User: The target is a CpXC domain-containing protein from Erysipelotrichaceae.

Target sequence: MKSRLVPVRCPVCGYSTMLKKETYVVASFDGHLKEQLFSGEYFRFHCPRCHSDSTYAHPMLYYDAQKRFVVMLNEKEQETSFQPDILCVQVHTSEDFAEHLHILEDDLLPAQILAIKRPLQQRYPNAEIRYDCRENDVLWFVCQMEDAATMVGVKTAGLGLHSRNPGVL

Starting minibinder: MTLKELIKLVKKYGKLLEEASDDYSGEFFTEVTFYFKNGKIIKIELSIDGGNEETDKLLDKFDEEVEKFLK

Expert: All structures and binding effects here are computed, not measured, and may be mistaken.

User: What do E18L in the binder's first helix and D63N in its second do?

Expert: This design is predicted to bind better and becomes the incumbent, the best so far. E18 forms a salt bridge with target K155 but sits near negatively charged target D137. L18 instead packs against target V138, and binder K15 gains a salt bridge to D137. Less repulsion and new hydrophobic contact may explain the gain, though D63N, which has no steady target contact, is not tested separately.

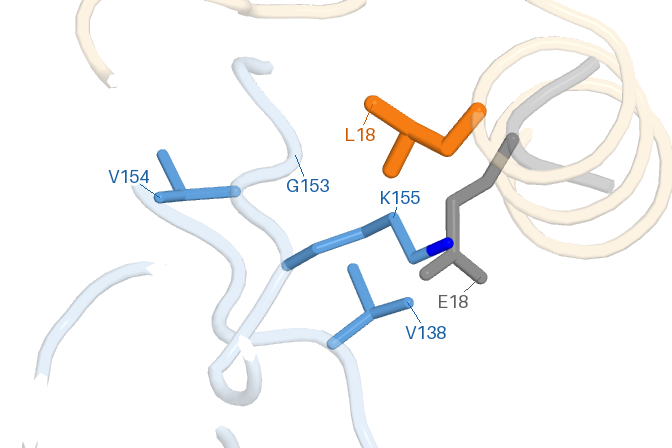
E18L near target V138 and K155, with the old binder overlaid on the new pose, the old side chain gray, the new orange and target residues blue. The close-ups each come from a single predicted structure, whose polar contacts are dashed; only those that persist from model to model count as bonds in the text.

User: What about Y35R, on the binder's first strand?

Expert: The calculation disfavors it. Y35 rests against target A148, whereas arginine only grazes A148 and D147, and binder K15 loses its salt bridge. A flat ring probably covers this small patch better than a flexible, charged chain.

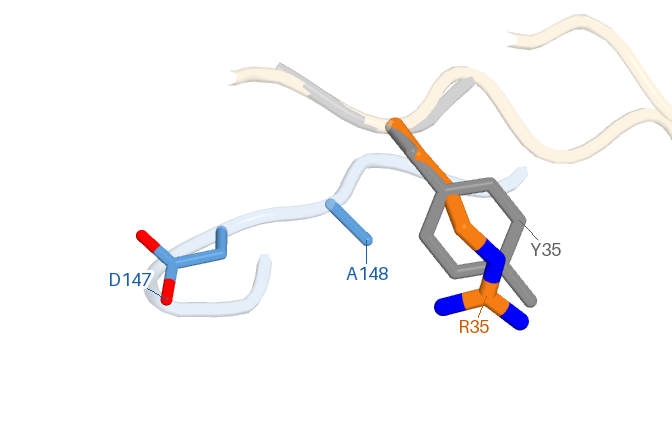
Y35R beside target D147 and A148.

User: And K15F in the first helix, with F29Y, V32P and F36Y along the strand?

Expert: The design is predicted to bind far worse. It has no reliable placement, so its contacts are unknown. In the incumbent, V32 makes a backbone hydrogen bond with target M151. Proline lacks the amide hydrogen used in strand pairing, making it a suspect, although K15F also removes the charge that pairs with target D137.

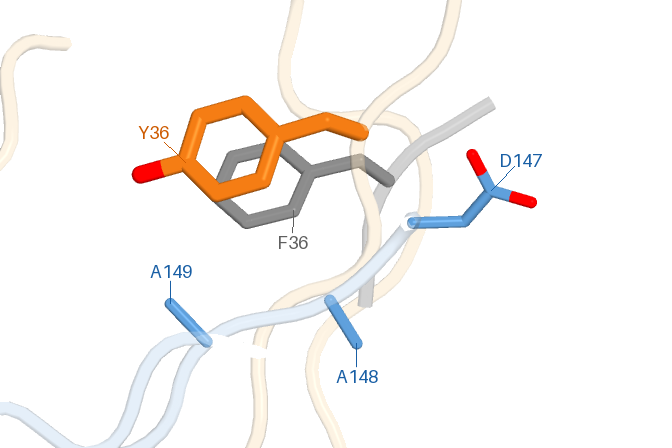
F36Y with target D147, A148 and A149.

User: How do the strand substitutions T33L and F36N fare?

Expert: They are expected to reduce affinity sharply, and no trustworthy complex emerges. Leucine lacks the hydroxyl that T33 can offer its hydrogen-bond partner, target T150, and asparagine lacks the ring of F36, which lies against target D147 and A148. Either loss could matter.

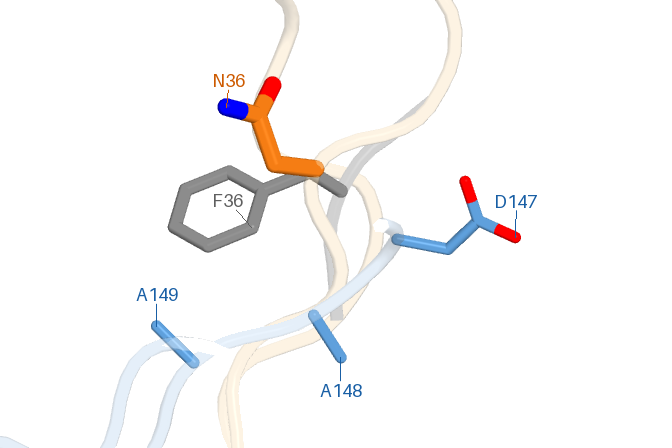
F36N alongside target D147, A148 and A149.

User: Suppose the first helix takes I7L and V10A, and the strand E31N and V32I?

Expert: That is far inferior by the score. N31 keeps the hydrogen bond to target Y124 but loses E31's salt bridge to target R123. A10 gives up faint contacts with target W140 and M151, while L7 still skims M151. I32 adds packing against both, apparently too little to compensate.

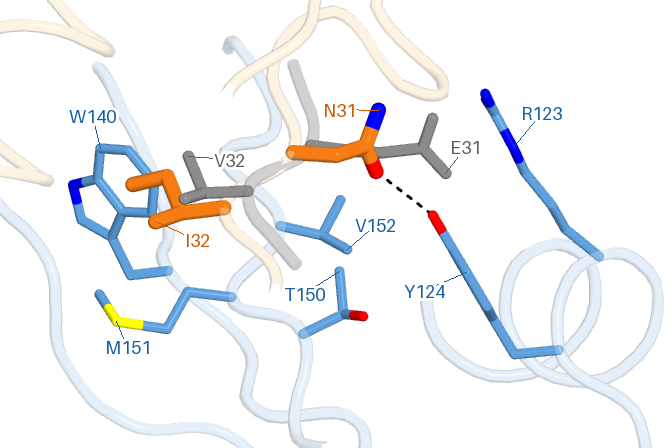
E31N and V32I among target R123, Y124, W140 and M151.

User: What happens with L18K plus the strand substitutions T30F, V32I and T33S?

Expert: The calculation strongly disfavors them. The hydrogen bonds at all three strand positions survive, but K18 only brushes target V138, where leucine packs, and binder K15 loses its salt bridge. Charge may suit that hydrophobic spot poorly, though no substitution is isolated.

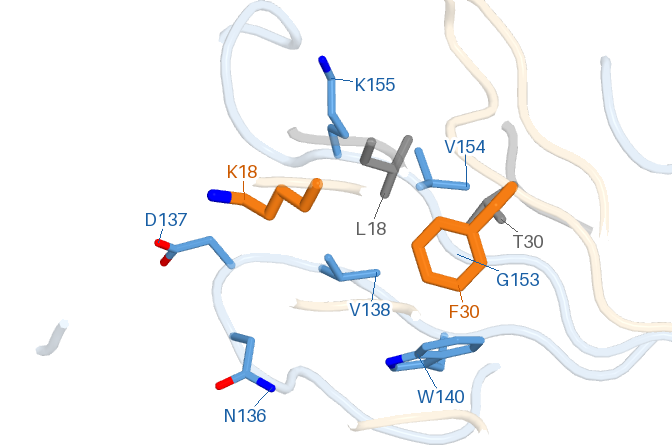
T30F and L18K near target D137, V138, W140 and G153.

User: What does E31R do alone?

Expert: It is predicted to bind worse. Arginine still lies against target Y124, T150 and V152, but the hydrogen bond to Y124 disappears, and the salt bridge with target R123 gives way to neighboring positive charges. This suggests that the site prefers an acid.

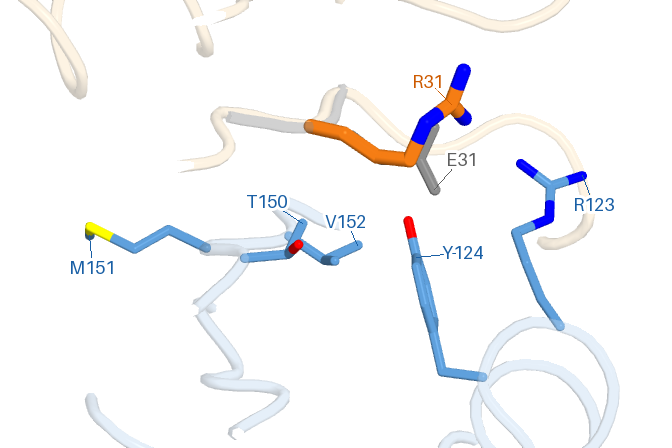
E31R with target R123, Y124, T150 and V152.

User: How about T30G with E31L?

Expert: A large drop in affinity is expected. Binder position 30 loses its backbone hydrogen bond to target G153. L31 abandons glutamate's partners, target R123 and Y124, to touch W140 and bond with the M151 backbone. The strand appears to slip out of register, perhaps because glycine loosens it and leucine cannot anchor it by charge.

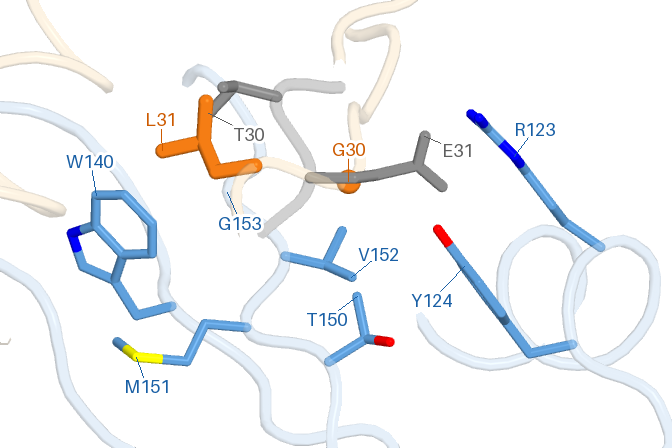
E31L and T30G amid target R123, Y124, W140 and M151.

User: And F29I with F36W, at opposite ends of that strand?

Expert: The pair is inferior by the score. F29 packs against target V152 and V154, while the smaller isoleucine hardly reaches G153 and V154. W36 keeps the backbone bond to target D147 and shifts its packing toward A149. Thinner contact at binder position 29 is one plausible cause.

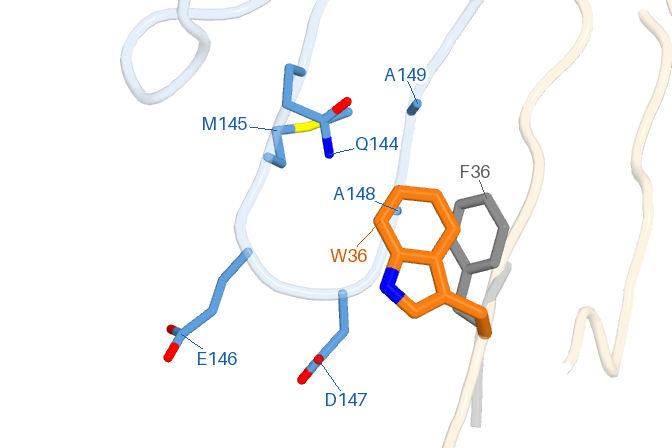
F36W beside the target stretch from Q144 to A149.

User: What comes of T30V by itself?

Expert: It is expected to enhance affinity and joins the incumbent. The contacts are unchanged: packing against target W140 and G153, and a backbone bond to G153. Valine resembles threonine with a methyl in place of the hydroxyl, which probably suits the tryptophan's nonpolar surface while preserving the strand.

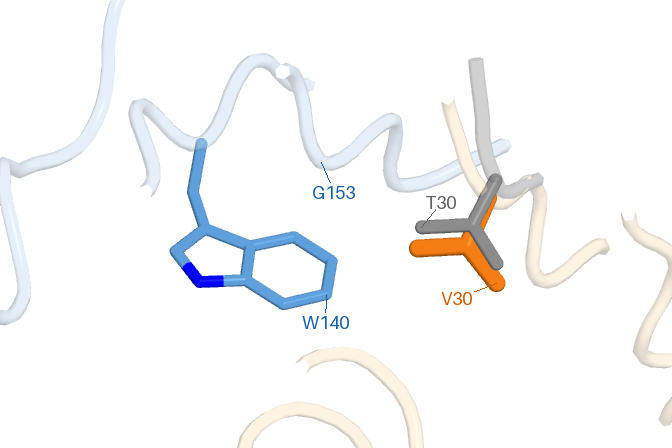
T30V next to target W140 and G153.

User: What about V32L and F36Q?

Expert: Together they are predicted to bind much worse. Both positions retain their backbone bonds, but Q36 loses phenylalanine's packing against target D147, A148 and A149, and binder V10 loses its contact with target M151. Strand pairing alone seems insufficient.

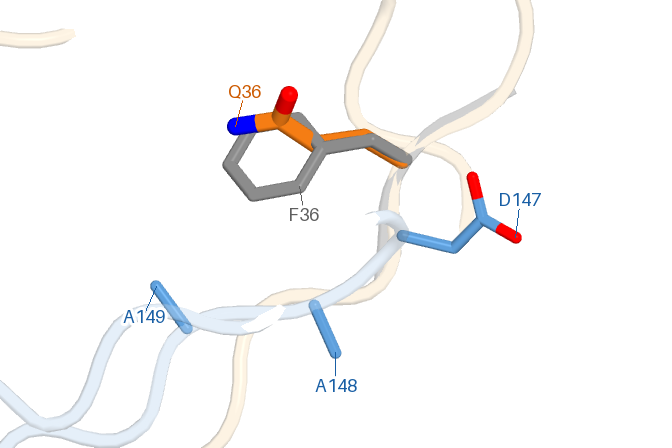
F36Q with target D147, A148 and A149.

User: How does the loop substitution D22Y do alongside F29D, E31F and V32I?

Expert: The design is heavily disfavored by the calculation, which finds no dependable binding arrangement. In the incumbent, D22 has no steady target contact, F29 packs against target R123, V152 and V154, and E31 pairs with R123. Losing both that ring and that salt bridge could be responsible.

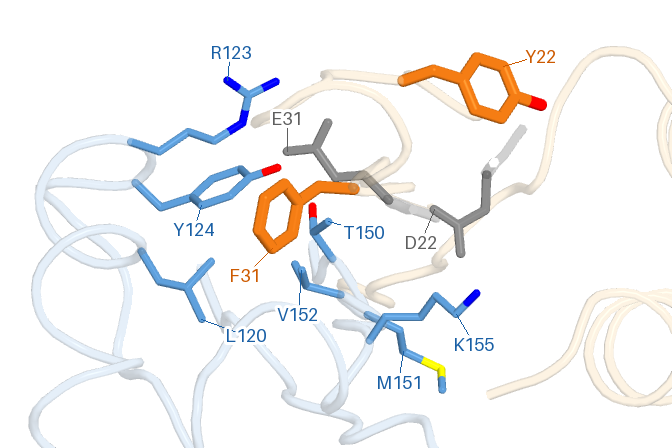
E31F and D22Y, overlaid on the earlier design's pose, with target R123, Y124 and K155.

User: What if K15E is combined with F28S, in the loop before the strand?

Expert: The calculation favors this, and both substitutions carry forward. In the previous incumbent, K15 simply touches target N136. E15 hydrogen-bonds to it and also packs against target V138. Binder position 28 only skims the target before and after, so the added helix contacts are the more visible explanation, though the effects are not separated.

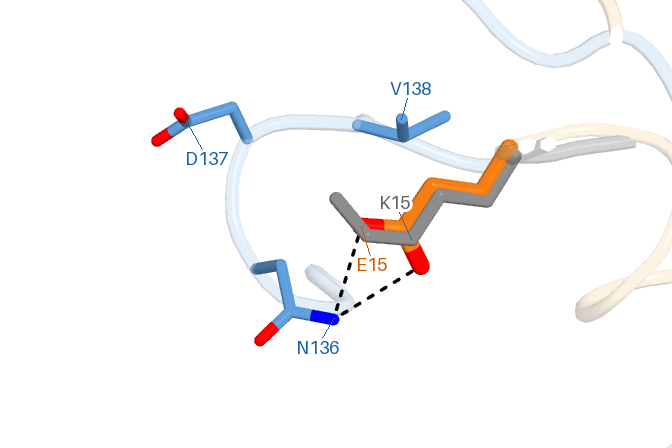
K15E near target N136, D137 and V138.

User: What follows from K11A in the first helix, G26V in the loop, and V32A and F34W on the strand?

Expert: Affinity is expected to fall steeply, and the modelled complex is too uncertain to read. In the incumbent, K11 forms a salt bridge with target D132 and lies across C133, E135, W140 and M151, a reach alanine cannot match. Binder V32 and F34 pair with the target backbone, and F34 also packs against M151, so resizing them may disturb the fit. G26 makes only glancing contact, but valine could strain its loop. Any of these might contribute.

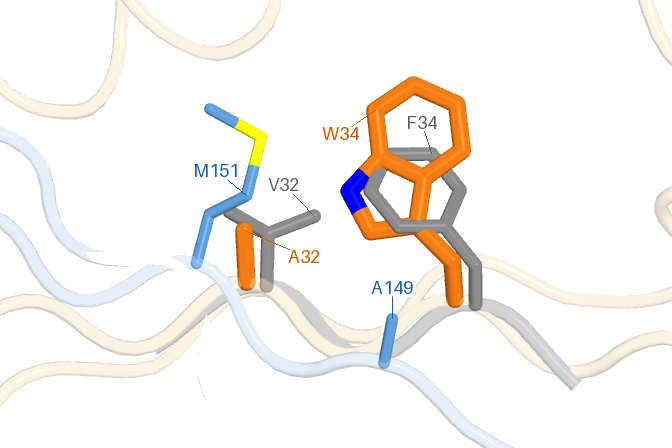
F34W and V32A with target A149 and M151.

User: What does the loop substitution Y24E do?

Expert: Predicted binding is about the same, so the incumbent stays. Neither side chain has a lasting target contact, which may explain the indifference, even though binder F29 loses its contact with target V154.

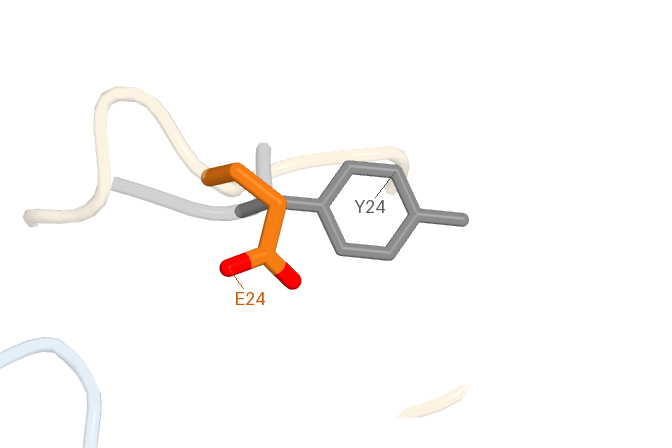
Y24E, with no target residue close enough to be drawn.

User: How about E31W and F36W on the strand?

Expert: This design is far inferior by the score. W31 covers target R123, Y124, T150 and V152 but forfeits glutamate's salt bridge and hydrogen bond. W36 still touches target A148 and A149 but loses the backbone bond to D147. Extra bulk seems a poor exchange for these polar links.

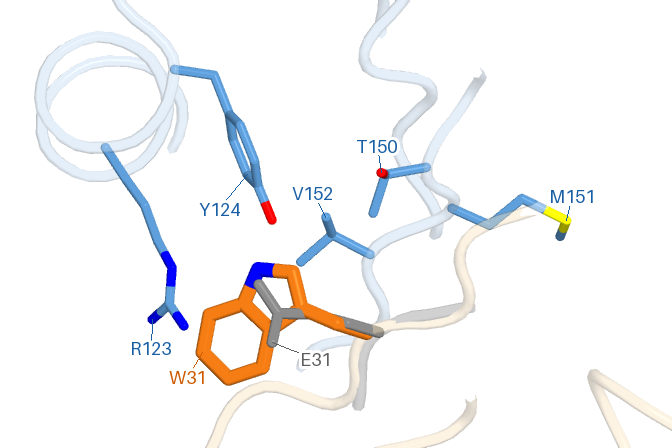
E31W among target R123, Y124, T150 and V152.

User: And L46I and I48V in the second strand, D49N in the following loop, and L59K in the second helix?

Expert: The design is predicted to bind better, and all four enter the incumbent. None of these positions steadily touches the target before or after. Elsewhere, binder V10 gains packing against target W140, while binder F29 loses it against V154. The contacts do not clearly explain the gain, which may reflect an adjustment of the binder's own fold.

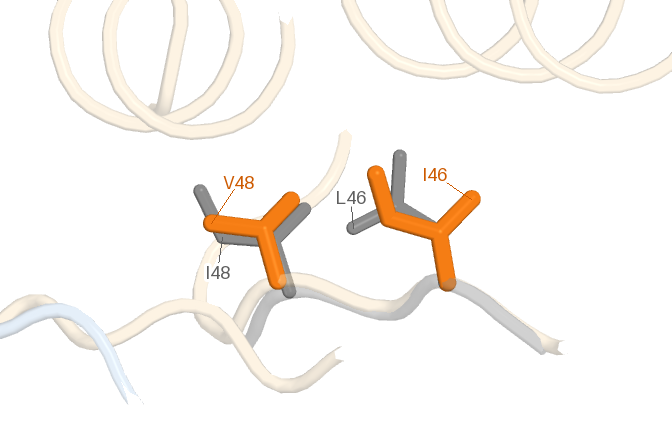
L46I and I48V, with no target residue near enough to show.

User: What about L18I in the first helix with F29H, T33S and F34D on the first strand?

Expert: The calculation strongly disfavors the combination and cannot place it reliably. In the incumbent, F34 packs against target M151, a nonpolar partner likely to suit aspartate badly. Histidine also makes binder position 29 more polar beside target V152. L18I and T33S are milder changes, facing target V138 and T150 respectively, but cannot be ruled out.

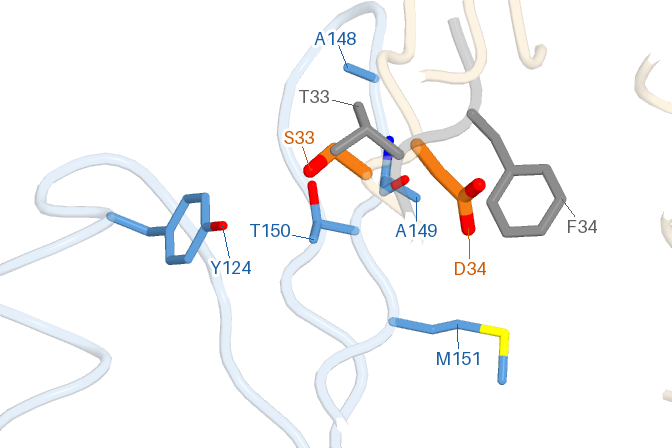
F34D and T33S, overlaid on the earlier design's pose, with target A149, T150 and M151.

User: Which design is best overall, and what does this target want from a binder?

Expert: The best design is: MTLKELIKLVKKYGELLLEASDDYSGESFVEVTFYFKNGKIIKIEISVNGGNEETDKLKDKFNEEVEKFLK

It carries K15E, E18L, F28S, T30V, L46I, I48V, D49N, L59K and D63N. It is predicted to bind far better than the start, with a confidently modelled interface.

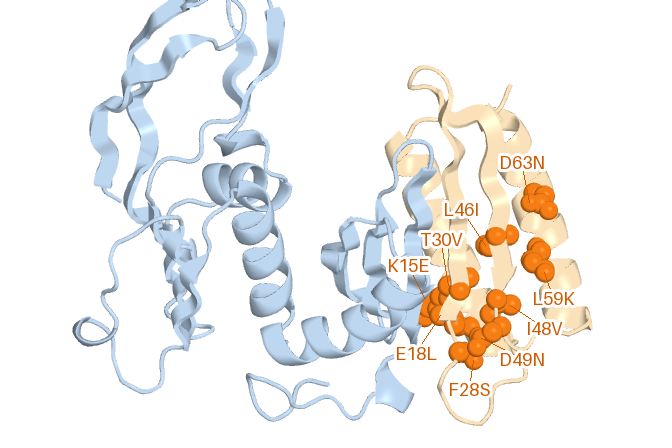
The whole final complex, with the target pale blue, the binder pale orange and side chains that differ from the start as orange spheres.

The predictions favor a binder strand whose positions 30, 32, 34 and 36 pair with the backbone of target G153, M151, A149 and D147. Single substitutions support a nonpolar valine at binder position 30 against target W140, glutamate at 31 for target R123 and Y124, and tyrosine over arginine at 35. Combined substitutions suggest, less firmly, keeping phenylalanine at 29, 34 and 36, valine at 32, and threonine at 33 for target T150.

On the binder's first helix, the favored design sets hydrophobic I7 and V10 against target M151, positive K11 against target D132, hydrogen-bonding E15 against target N136, and nonpolar L18 against target V138. The predictions argue against proline or glycine in the pairing strand, positive charge beside target R123, polar replacements for the strand's phenylalanines, and trading the salt bridge of binder E31 for bulk.